# An antibody Fv against the N-terminal domain of MtaB

The binder covers a mixed surface on the N-terminal domain of Bacillus subtilis MtaB, a threonylcarbamoyladenosine tRNA methylthiotransferase. This surface includes a largely nonpolar patch, loops with exposed backbone, and two helices presenting arginines and tyrosines respectively.

Target: ATVAFHTLGCKVNHYETEAIWQLFKEAGYERRDFEQTADVYVINTCTVTNTGDKKSRQVIRRAIRQNPDGVICVTGCYAQTSPAEIMAIPGVDIVVGTQDREKMLGYIDQYRE

Starting design: VH: QVQLVQSGAEVKKPGSSVKVSCKASGGTLRGLVISWVRQAPGQGLEWMGRINTLTGIINYAQKFQGRVTITADKSTSTAYMELSSLRSEDTAVYYCARGSDDYRRLYNLGAMAVWGQGTAVTVSS VL: DIQMTQSPSSLSASVGDRVTITCRASQSVEDYLSWYQQKPGKAPKLLIYAADRLHSGVPSRFSGSGSGTDFTLTITSLQPEDFATYYCQQGDKLPATFGQGTKVEIK

Backbone model:
């Protein structure tokens, strides 16, 4: 299976994205650029503003265009504090907070079943 | 094919609560968003809220915030909606609805492909 | 909340007629727009999702078009079973909201 990552916001989110990638790598995933077709798209964001919401929506729509059958998973500190707001964004399949990132692969497996 | 079967009609007094069940038959609730929509007599459709049954994340319409509770029980494949402090204007048919397994990703865009049969709730003094 | 306004509120038509129903959103909902058919005493039935995509099992005489704020449902040759009330619904922002409905009646 393949995974692509996109990070919005601060440098801490970029570090977290690489840590999440290691979990996927150990599960046997191959990493793709976000502009490529992938089975899973992981979006890491740490913004709660209307501007950040707009960027997140745009990134999600790009992923949908790259693979309409792909799974969209959103994570980051905003996913931890305001998961309901992120789930409200059209196209989001899975929301996982930073405290639950180890559960991400389990949720993806259940969703793809 | 999955069907949603709801609990039967109820007659309630003002100030009380009602809990409507929505059971998936022929399938599972896993990975599904279950929405609740009501319709007062002779009126249009009103969205009340939804639950993501995989993660447990819930969204409520602000109008019902504080009065509505939406839950799901994965072991029984049943979702529930409870509305408290009932008033006569809460008289309506209450529906549960979900997206289709065939179009899982696209129906996460807010479309409701599968509907329960509806539960009539009458609130009268 | 995003208001959805349908036109007309009701219409009378004959079997075989072409029927057009419009739906206007108070702000852009992109293509996150669905159409439903509802007959008395029954739950709504999904016809169109994503503005223009026909739901499985729905006759091809139904079609949807539009994006942003202006959307149209068209029935190209009205059949006896199509006399019902039709609703649009946006899924772009919560709460999901529905138009007030368009009742299609026999002339």
């Amino acid at each position: 299976a393949t995974v692509a990552f996109h990070t919005l916001g601060c440098k801490v989110n970029h570090y977290e994205t690489e840590a999440i990638w290691q979990l996927f790598k150990e599960a046997g995933y191959e990493r793709r650029d976000f502009e490529q077709t992938a089975d899973v798209y992981v979006i890491n964001t740490c913004t709660v503003t209307n501007t950040g919401d707009k960027k997140s929506r745009q990134v999600i729509r790009r992923a949908i265009r790259q693979n309409p059958d792909g799974v969209i998973c959103v994570t980051g500190c905003y996913a931890q504090t305001s998961p309901a707001e992120i789930m409200a964004i059209p196209g989001v399949d899975i929301v996982v907070g930073t405290q639950d990132r180890e559960k991400m692969l389990g949720y993806i497996d259940q969703y793809r079943e | 094919q999955v069907q949603l079967v709801q609990s039967g009609a109820e007659v309630k007094k003002p100030g009380s609560s009602v809990k409507v069940s929505c059971k998936a038959s022929g399938g599972t609730l896993r990975g599904l968003v279950i929405s609740w929509v009501r319709q007062a007599p002779g009126q249009g459709l009103e969205w009340m809220g939804r639950i993501n049954t995989l993660t447990g994340i819930i969204n409520y319409a602000q109008k019902f915030q504080g009065r509505v509770t939406i839950t799901a029980d994965k072991s029984t494949s049943t979702a529930y909606m409870e509305l408290s402090s009932l008033r006569s204007e809460d008289t309506a048919v209450y529906y549960c609805a979900r997206g289709s397994d065939d179009y899982r990703r696209l129906y996460n865009l807010g479309a409701m492909a599968v509907w329960g049969q509806g539960t009539a709730v009458t609130v009268s003094s | 909340d995003i208001q959805m306004t349908q036109s007309p509120s009701s219409l009378s038509a004959s079997v075989g007629d072409r029927v057009t129903i419009t739906c206007r959103a108070s702000q852009s909902v992109e293509d996150y727009l669905s159409w439903y058919q509802q007959k008395p005493g029954k739950a709504p039935k999904l016809l169109i999702y994503a503005a223009d995509r026909l739901h499985s099992g729905v006759p091809s005489r139904f079609s949807g078009s539009g994006s942003g704020t202006d959307f149209t449902l068209t029935i190209t040759s009205l059949q006896p079973e199509d006399f019902a009330t039709y609703y649009c619904q946006q899924g772009d922002k919560l709460p999901a909201t529905f138009g007030q409905g368009t009742k299609v009646e026999i002339k």

All structures and binding outcomes here are computed predictions, with no experiment behind them. Numbering is sequential along each chain rather than following an antibody scheme. Binder residues are marked VH or VL, and each round edits the working design, the best one so far.

## The heavy-chain loops and their light-chain neighbours

Round 1 makes VH R104K and R105L. VH Arg104 only grazes the target, whereas VH Arg105 rests against target Ile64, Pro68 and Ile72, hydrogen-bonds to loop backbone and pairs with target Asp93. Predicted binding strength is lower than for the working design. No reliable pose emerges, but leucine's inability to make those polar contacts is a plausible cause.

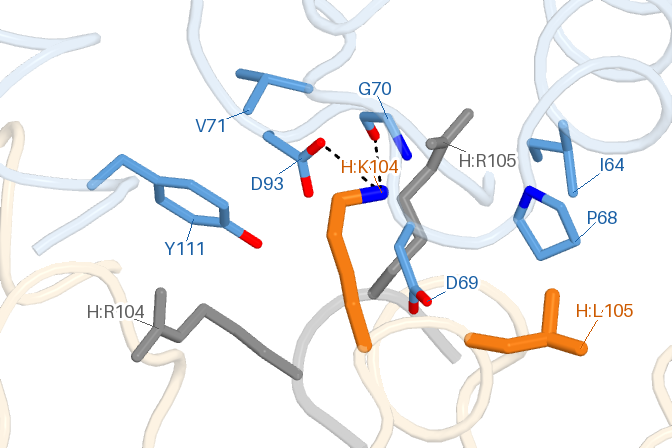
VH R104K and R105L near target Pro68, Gly70 and Asp93, with old side chains gray, new ones orange and target residues blue. Here and below, any dashes link polar atoms that lie close in one sampled model; the discussion ignores those that don't recur across predictions.

Round 2 makes VH I57Y, replacing a CDR-H2 isoleucine nestled among target Pro83, Ala84, Met87 and Val95. The takeaway is that predicted binding deteriorates sharply. The binder cannot be placed with confidence; tyrosine is probably too bulky for this patch.

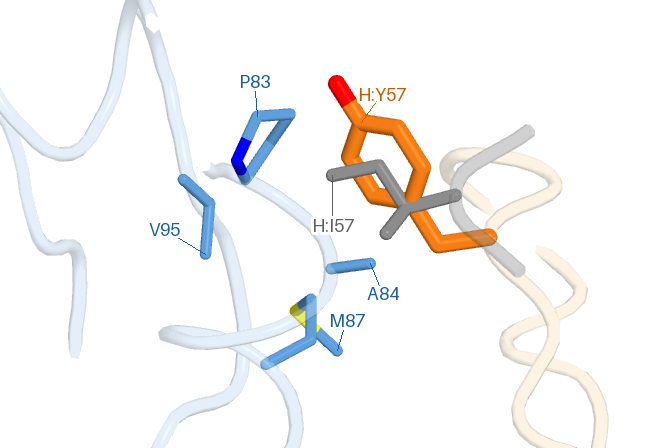
VH I57Y beside target Pro83, Ala84, Met87 and Val95.

Round 3 combines VH R105P, at the arginine paired with target Asp93, with VL L94R, at a leucine touching target Ala88. The modelled interaction is far weaker than the working design's, and its geometry is uncertain. Proline may distort CDR-H3, or arginine may suit the nonpolar contact poorly.

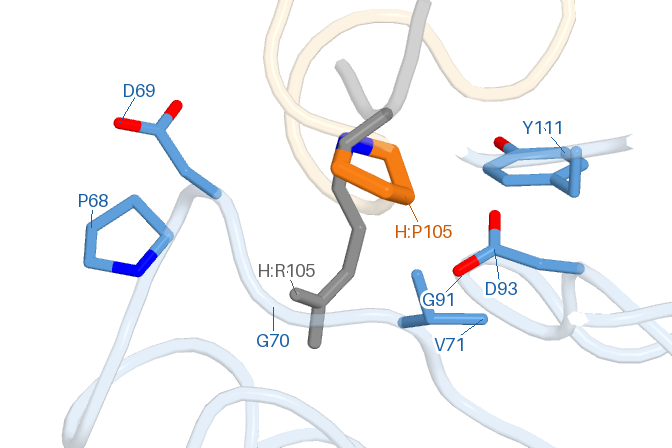
VH R105P, overlaid on the earlier pose, near target Pro68 and Asp93.

Round 4 makes VH L54M and T55S with VL G91N and L94V. VH Leu54 touches target Tyr107, Gln110 and Tyr111, and VH Thr55 shares target Tyr107. VL Gly91 skims target Pro90, while VL Leu94 meets target Ala88. The predicted complex appears less stable. Methionine adds target Ile94 and the VL contacts persist, but serine loses target Tyr107, which may contribute.

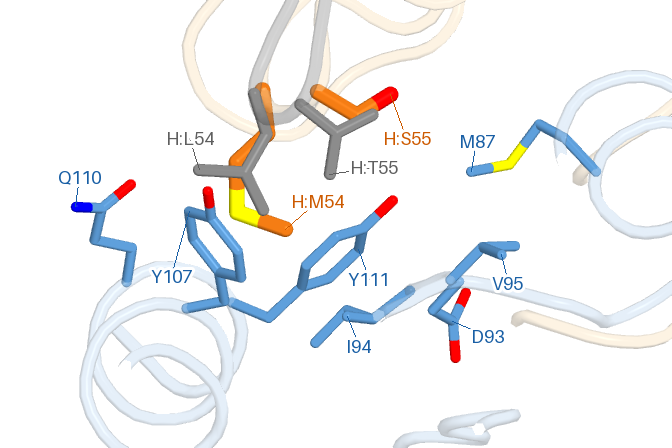
VH L54M and T55S near target Ile94, Tyr107 and Tyr111.

Round 5 pairs VH I57L, on the patch around target Met87, with VL Y32D, at a tyrosine that hydrogen-bonds to target Arg61 and covers target Pro90. Expected affinity is badly compromised, with no dependable pose. Either altered branching or the missing ring could be responsible.

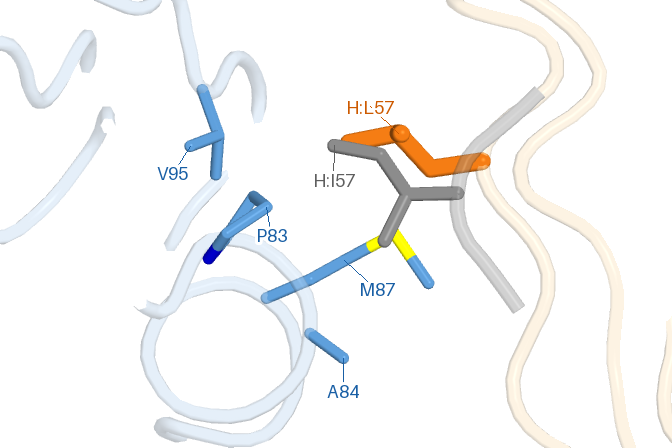
VH I57L beside target Pro83, Met87 and Val95.

Round 6 makes VH N52D and G110N. VH Asn52 lies against target Met87, and VH Gly110 has no steady partner. Predicted binding strength is higher, so both edits enter the working design. Aspartate keeps the old contact, the new asparagine brushes target Ala88, and VH Arg105 now reaches target Tyr111. CDR-H3 may settle differently, though neither edit can be credited alone.

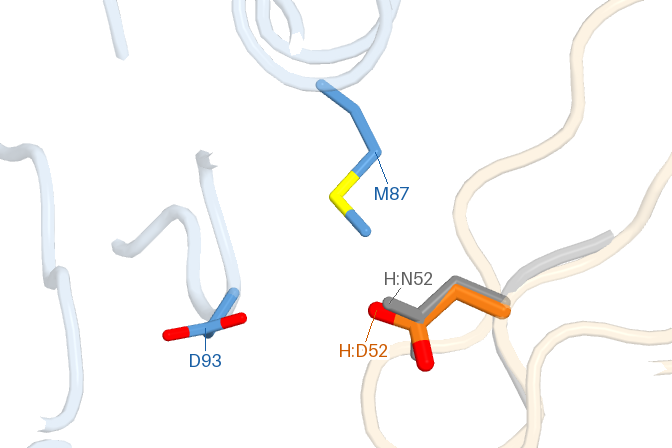
VH N52D near target Met87 and Asp93.

## Around the target's tyrosine-bearing helix

Round 7 makes VH R30V, L54F and N59R with VL Y32R. In that order, the old residues form a salt bridge with target Glu113, lie against target Ile94 and the helix tyrosines, hydrogen-bond to target Ala84 backbone, and contact target Arg61 and Pro90. Predicted binding deteriorates greatly. Without a trustworthy pose, repulsion between VL Arg32 and target Arg61 is only one candidate explanation.

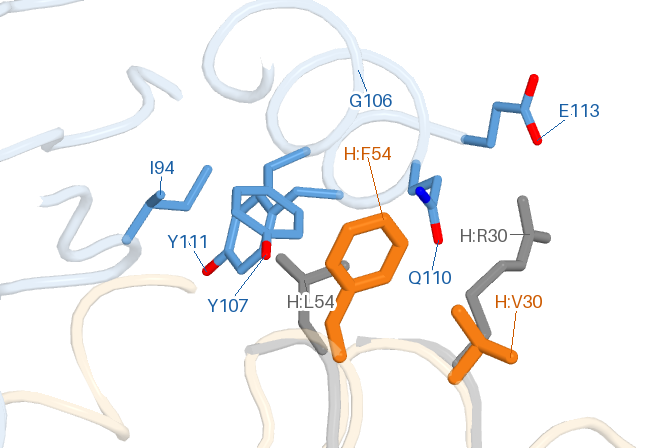
VH L54F and R30V, overlaid on the earlier pose, near target Tyr107, Gln110 and Glu113.

Round 8 makes VH R50Y, D52L, R105Y and L106V. VH Arg50 and Asp52 contact target Met87, VH Arg105 leans on target Asp69 and Tyr111, and VH Leu106 holds target Pro68. The binder is predicted to interact far more weakly. Its placement is unresolved, though exchanging three charged residues for less polar ones may disrupt both loops.

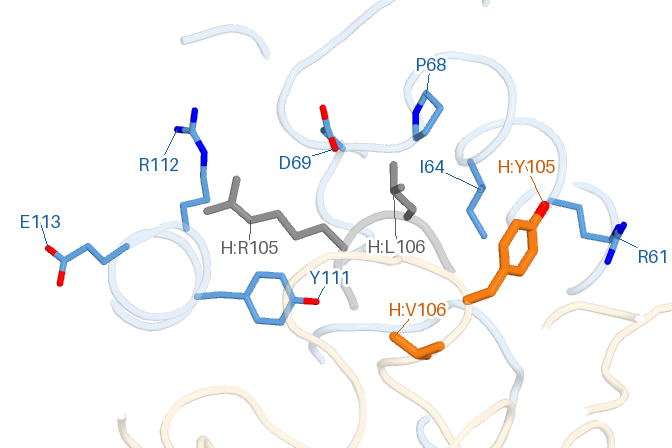
VH R105Y and L106V, overlaid on the earlier pose, near target Pro68, Asp69 and Tyr111.

Round 9 makes VH L54R and R105N, replacing two residues that both touch target Tyr111. The modelled complex appears much less stable and has no convincing pose. Charge at the leucine's largely nonpolar site could be costly, as could asparagine's shorter reach.

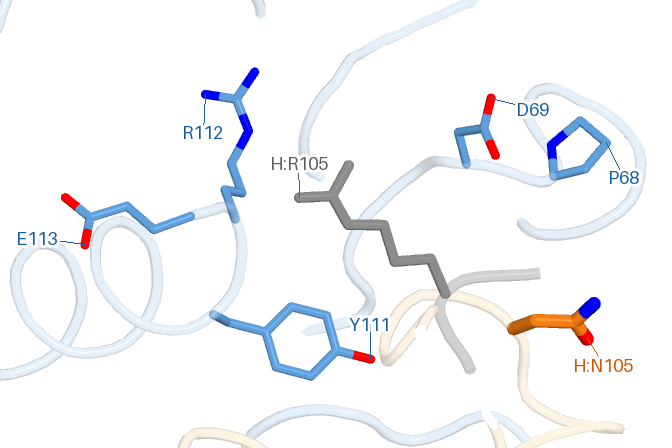
VH R105N, overlaid on the earlier pose, near target Asp69 and Tyr111.

Round 10 makes VH T55Q, where threonine touches target Tyr107. Expected affinity is greatly improved, and the edit is kept. Glutamine retains that contact, adds target Ile94 and hydrogen-bonds to the backbone of target Val95, although VH Ile57 loses touch with that valine. The longer side chain probably brings its amide to backbone that threonine cannot reach.

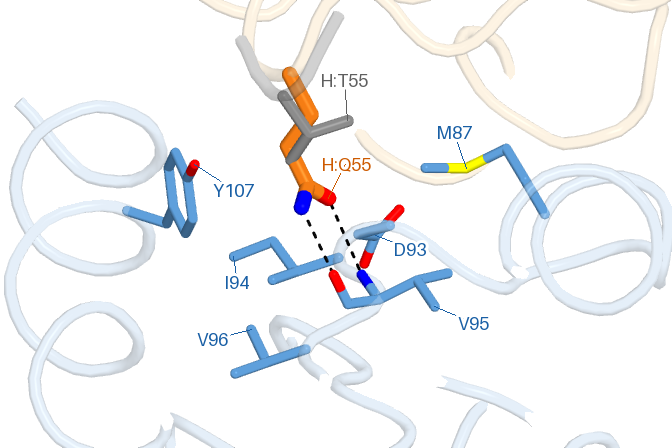
VH T55Q near target Ile94, Val95 and Tyr107.

## The patch around target Met87

Round 11 makes VH I57K, where isoleucine now contacts target Pro83, Ala84 and Met87. Predicted binding strength is far lower than for the working design. Lysine touches target Pro83, Met87 and Val95, while VH Arg104 loses its packing against target Asp69. Together with the tyrosine result, this suggests a site suited to a compact nonpolar side chain.

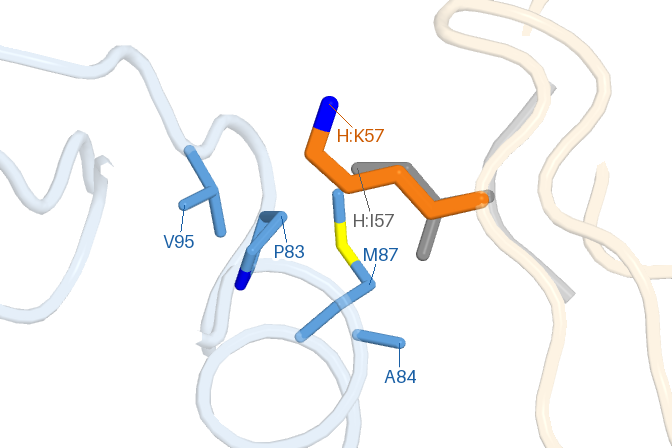
VH I57K among target Pro83, Ala84, Met87 and Val95.

Round 12 makes VH R30Q, R50K, D52G and Y107Q. VH Arg30 and Arg50 hydrogen-bond to the backbone of target Tyr111 and Met87, respectively. VH Asp52 rests on that methionine, and VH Tyr107 grazes target Tyr111. Predicted binding improves, and all four edits carry forward.

The new residues make only glancing contacts. However, VH Ile57 regains target Val95, VH Asn59 meets target Ala88, and VH Asn108 hydrogen-bonds to target Met87 backbone. Smaller side chains may collectively let their neighbours sit closer.

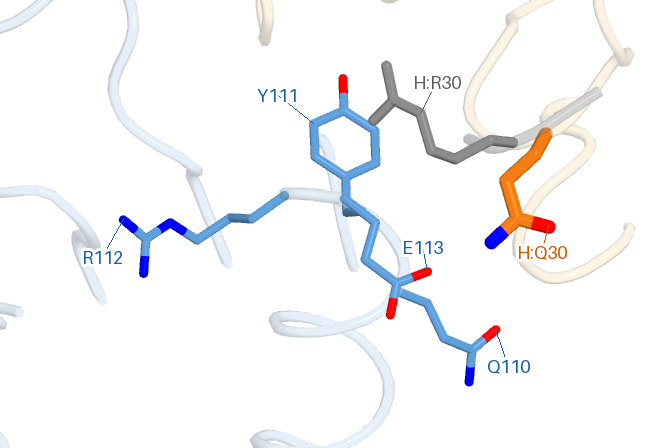
VH R30Q near target Gln110, Tyr111 and Glu113.

## The flanks of the interface

Round 13 makes VL D92E, at an aspartate that engages target Arg57 through a salt bridge and a backbone hydrogen bond. The modelled interaction roughly matches that of the working design, which stays unchanged. Glutamate preserves both contacts, suggesting that either acid serves.

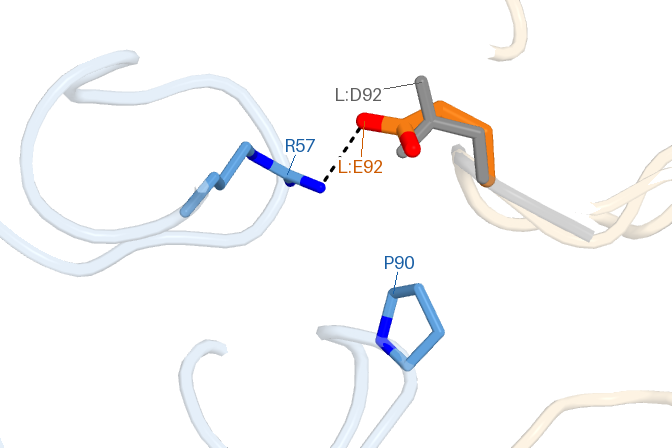
VL D92E near target Arg57 and Pro90.

Round 14 makes VH G31N and L106R. The glycine skims target Tyr111, and the leucine lies on target Pro68. The predicted complex appears about as stable as before, and neither edit is kept. Asparagine hydrogen-bonds to target Tyr111 backbone, while arginine reaches target Ile64, Ile72 and the loop backbone between them. These added contacts do not explain the unchanged outcome.

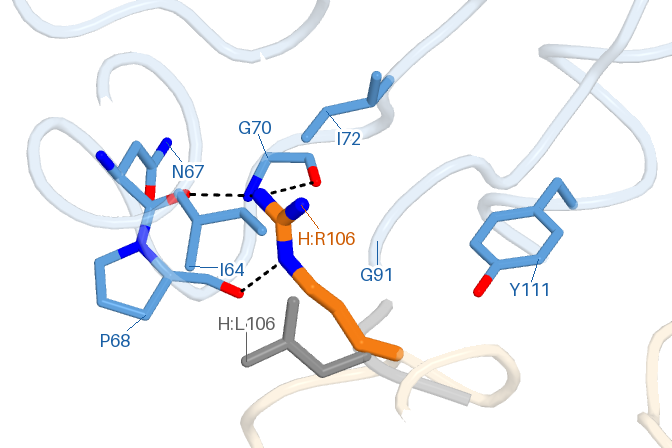
VH L106R near target Ile64, Asn67, Pro68, Gly70 and Ile72.

Round 15 makes VH L54F alone, where leucine contacts target Ile94, Tyr107, Gln110 and Tyr111. Expected affinity is essentially unaltered, so leucine stays. Phenylalanine keeps the same partners, so the site seems to accept either hydrophobic shape. This hints that other edits caused the loss in round 7, although the background differs.

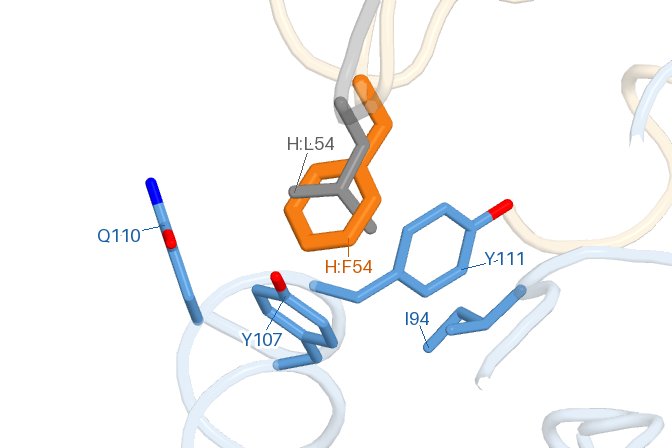
VH L54F against target Ile94, Tyr107, Gln110 and Tyr111.

## The whole interface

The best design is the one from round 12, predicted to bind far better than the start. It carries VH R30Q, R50K, N52G, T55Q, Y107Q and G110N, with VL unchanged.

Final design: VH: QVQLVQSGAEVKKPGSSVKVSCKASGGTLQGLVISWVRQAPGQGLEWMGKIGTLQGIINYAQKFQGRVTITADKSTSTAYMELSSLRSEDTAVYYCARGSDDYRRLQNLNAMAVWGQGTAVTVSS VL: DIQMTQSPSSLSASVGDRVTITCRASQSVEDYLSWYQQKPGKAPKLLIYAADRLHSGVPSRFSGSGSGTDFTLTITSLQPEDFATYYCQQGDKLPATFGQGTKVEIK

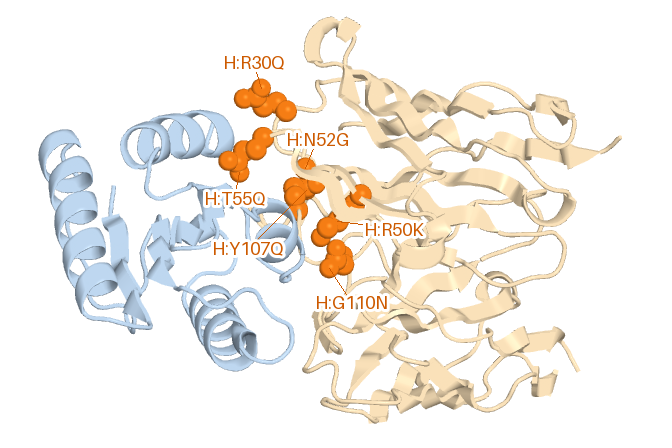
The final complex, with the target pale blue, the binder pale orange and side chains that differ from the start as orange spheres.

The predictions favor a closely fitted CDR-H2: isoleucine at VH 57 on the target Met87 patch, glutamine at VH 55 reaching target Val95 backbone, and leucine or phenylalanine at VH 54 against the helix tyrosines. In CDR-H3 they favor keeping VH Arg105, although it is never edited alone, while VH Asn108 supplies hydrogen bonds to target backbone. Acidic VL Glu30 and Asp31, together with VL Tyr32, engage target Arg61, and either acid at VL 92 suits target Arg57.

They disfavor bulk or positive charge at VH 57 and, less certainly, charged replacements for VH Leu54, VL Tyr32 or VL Leu94. Extra contacts alone do not guarantee stronger predicted binding.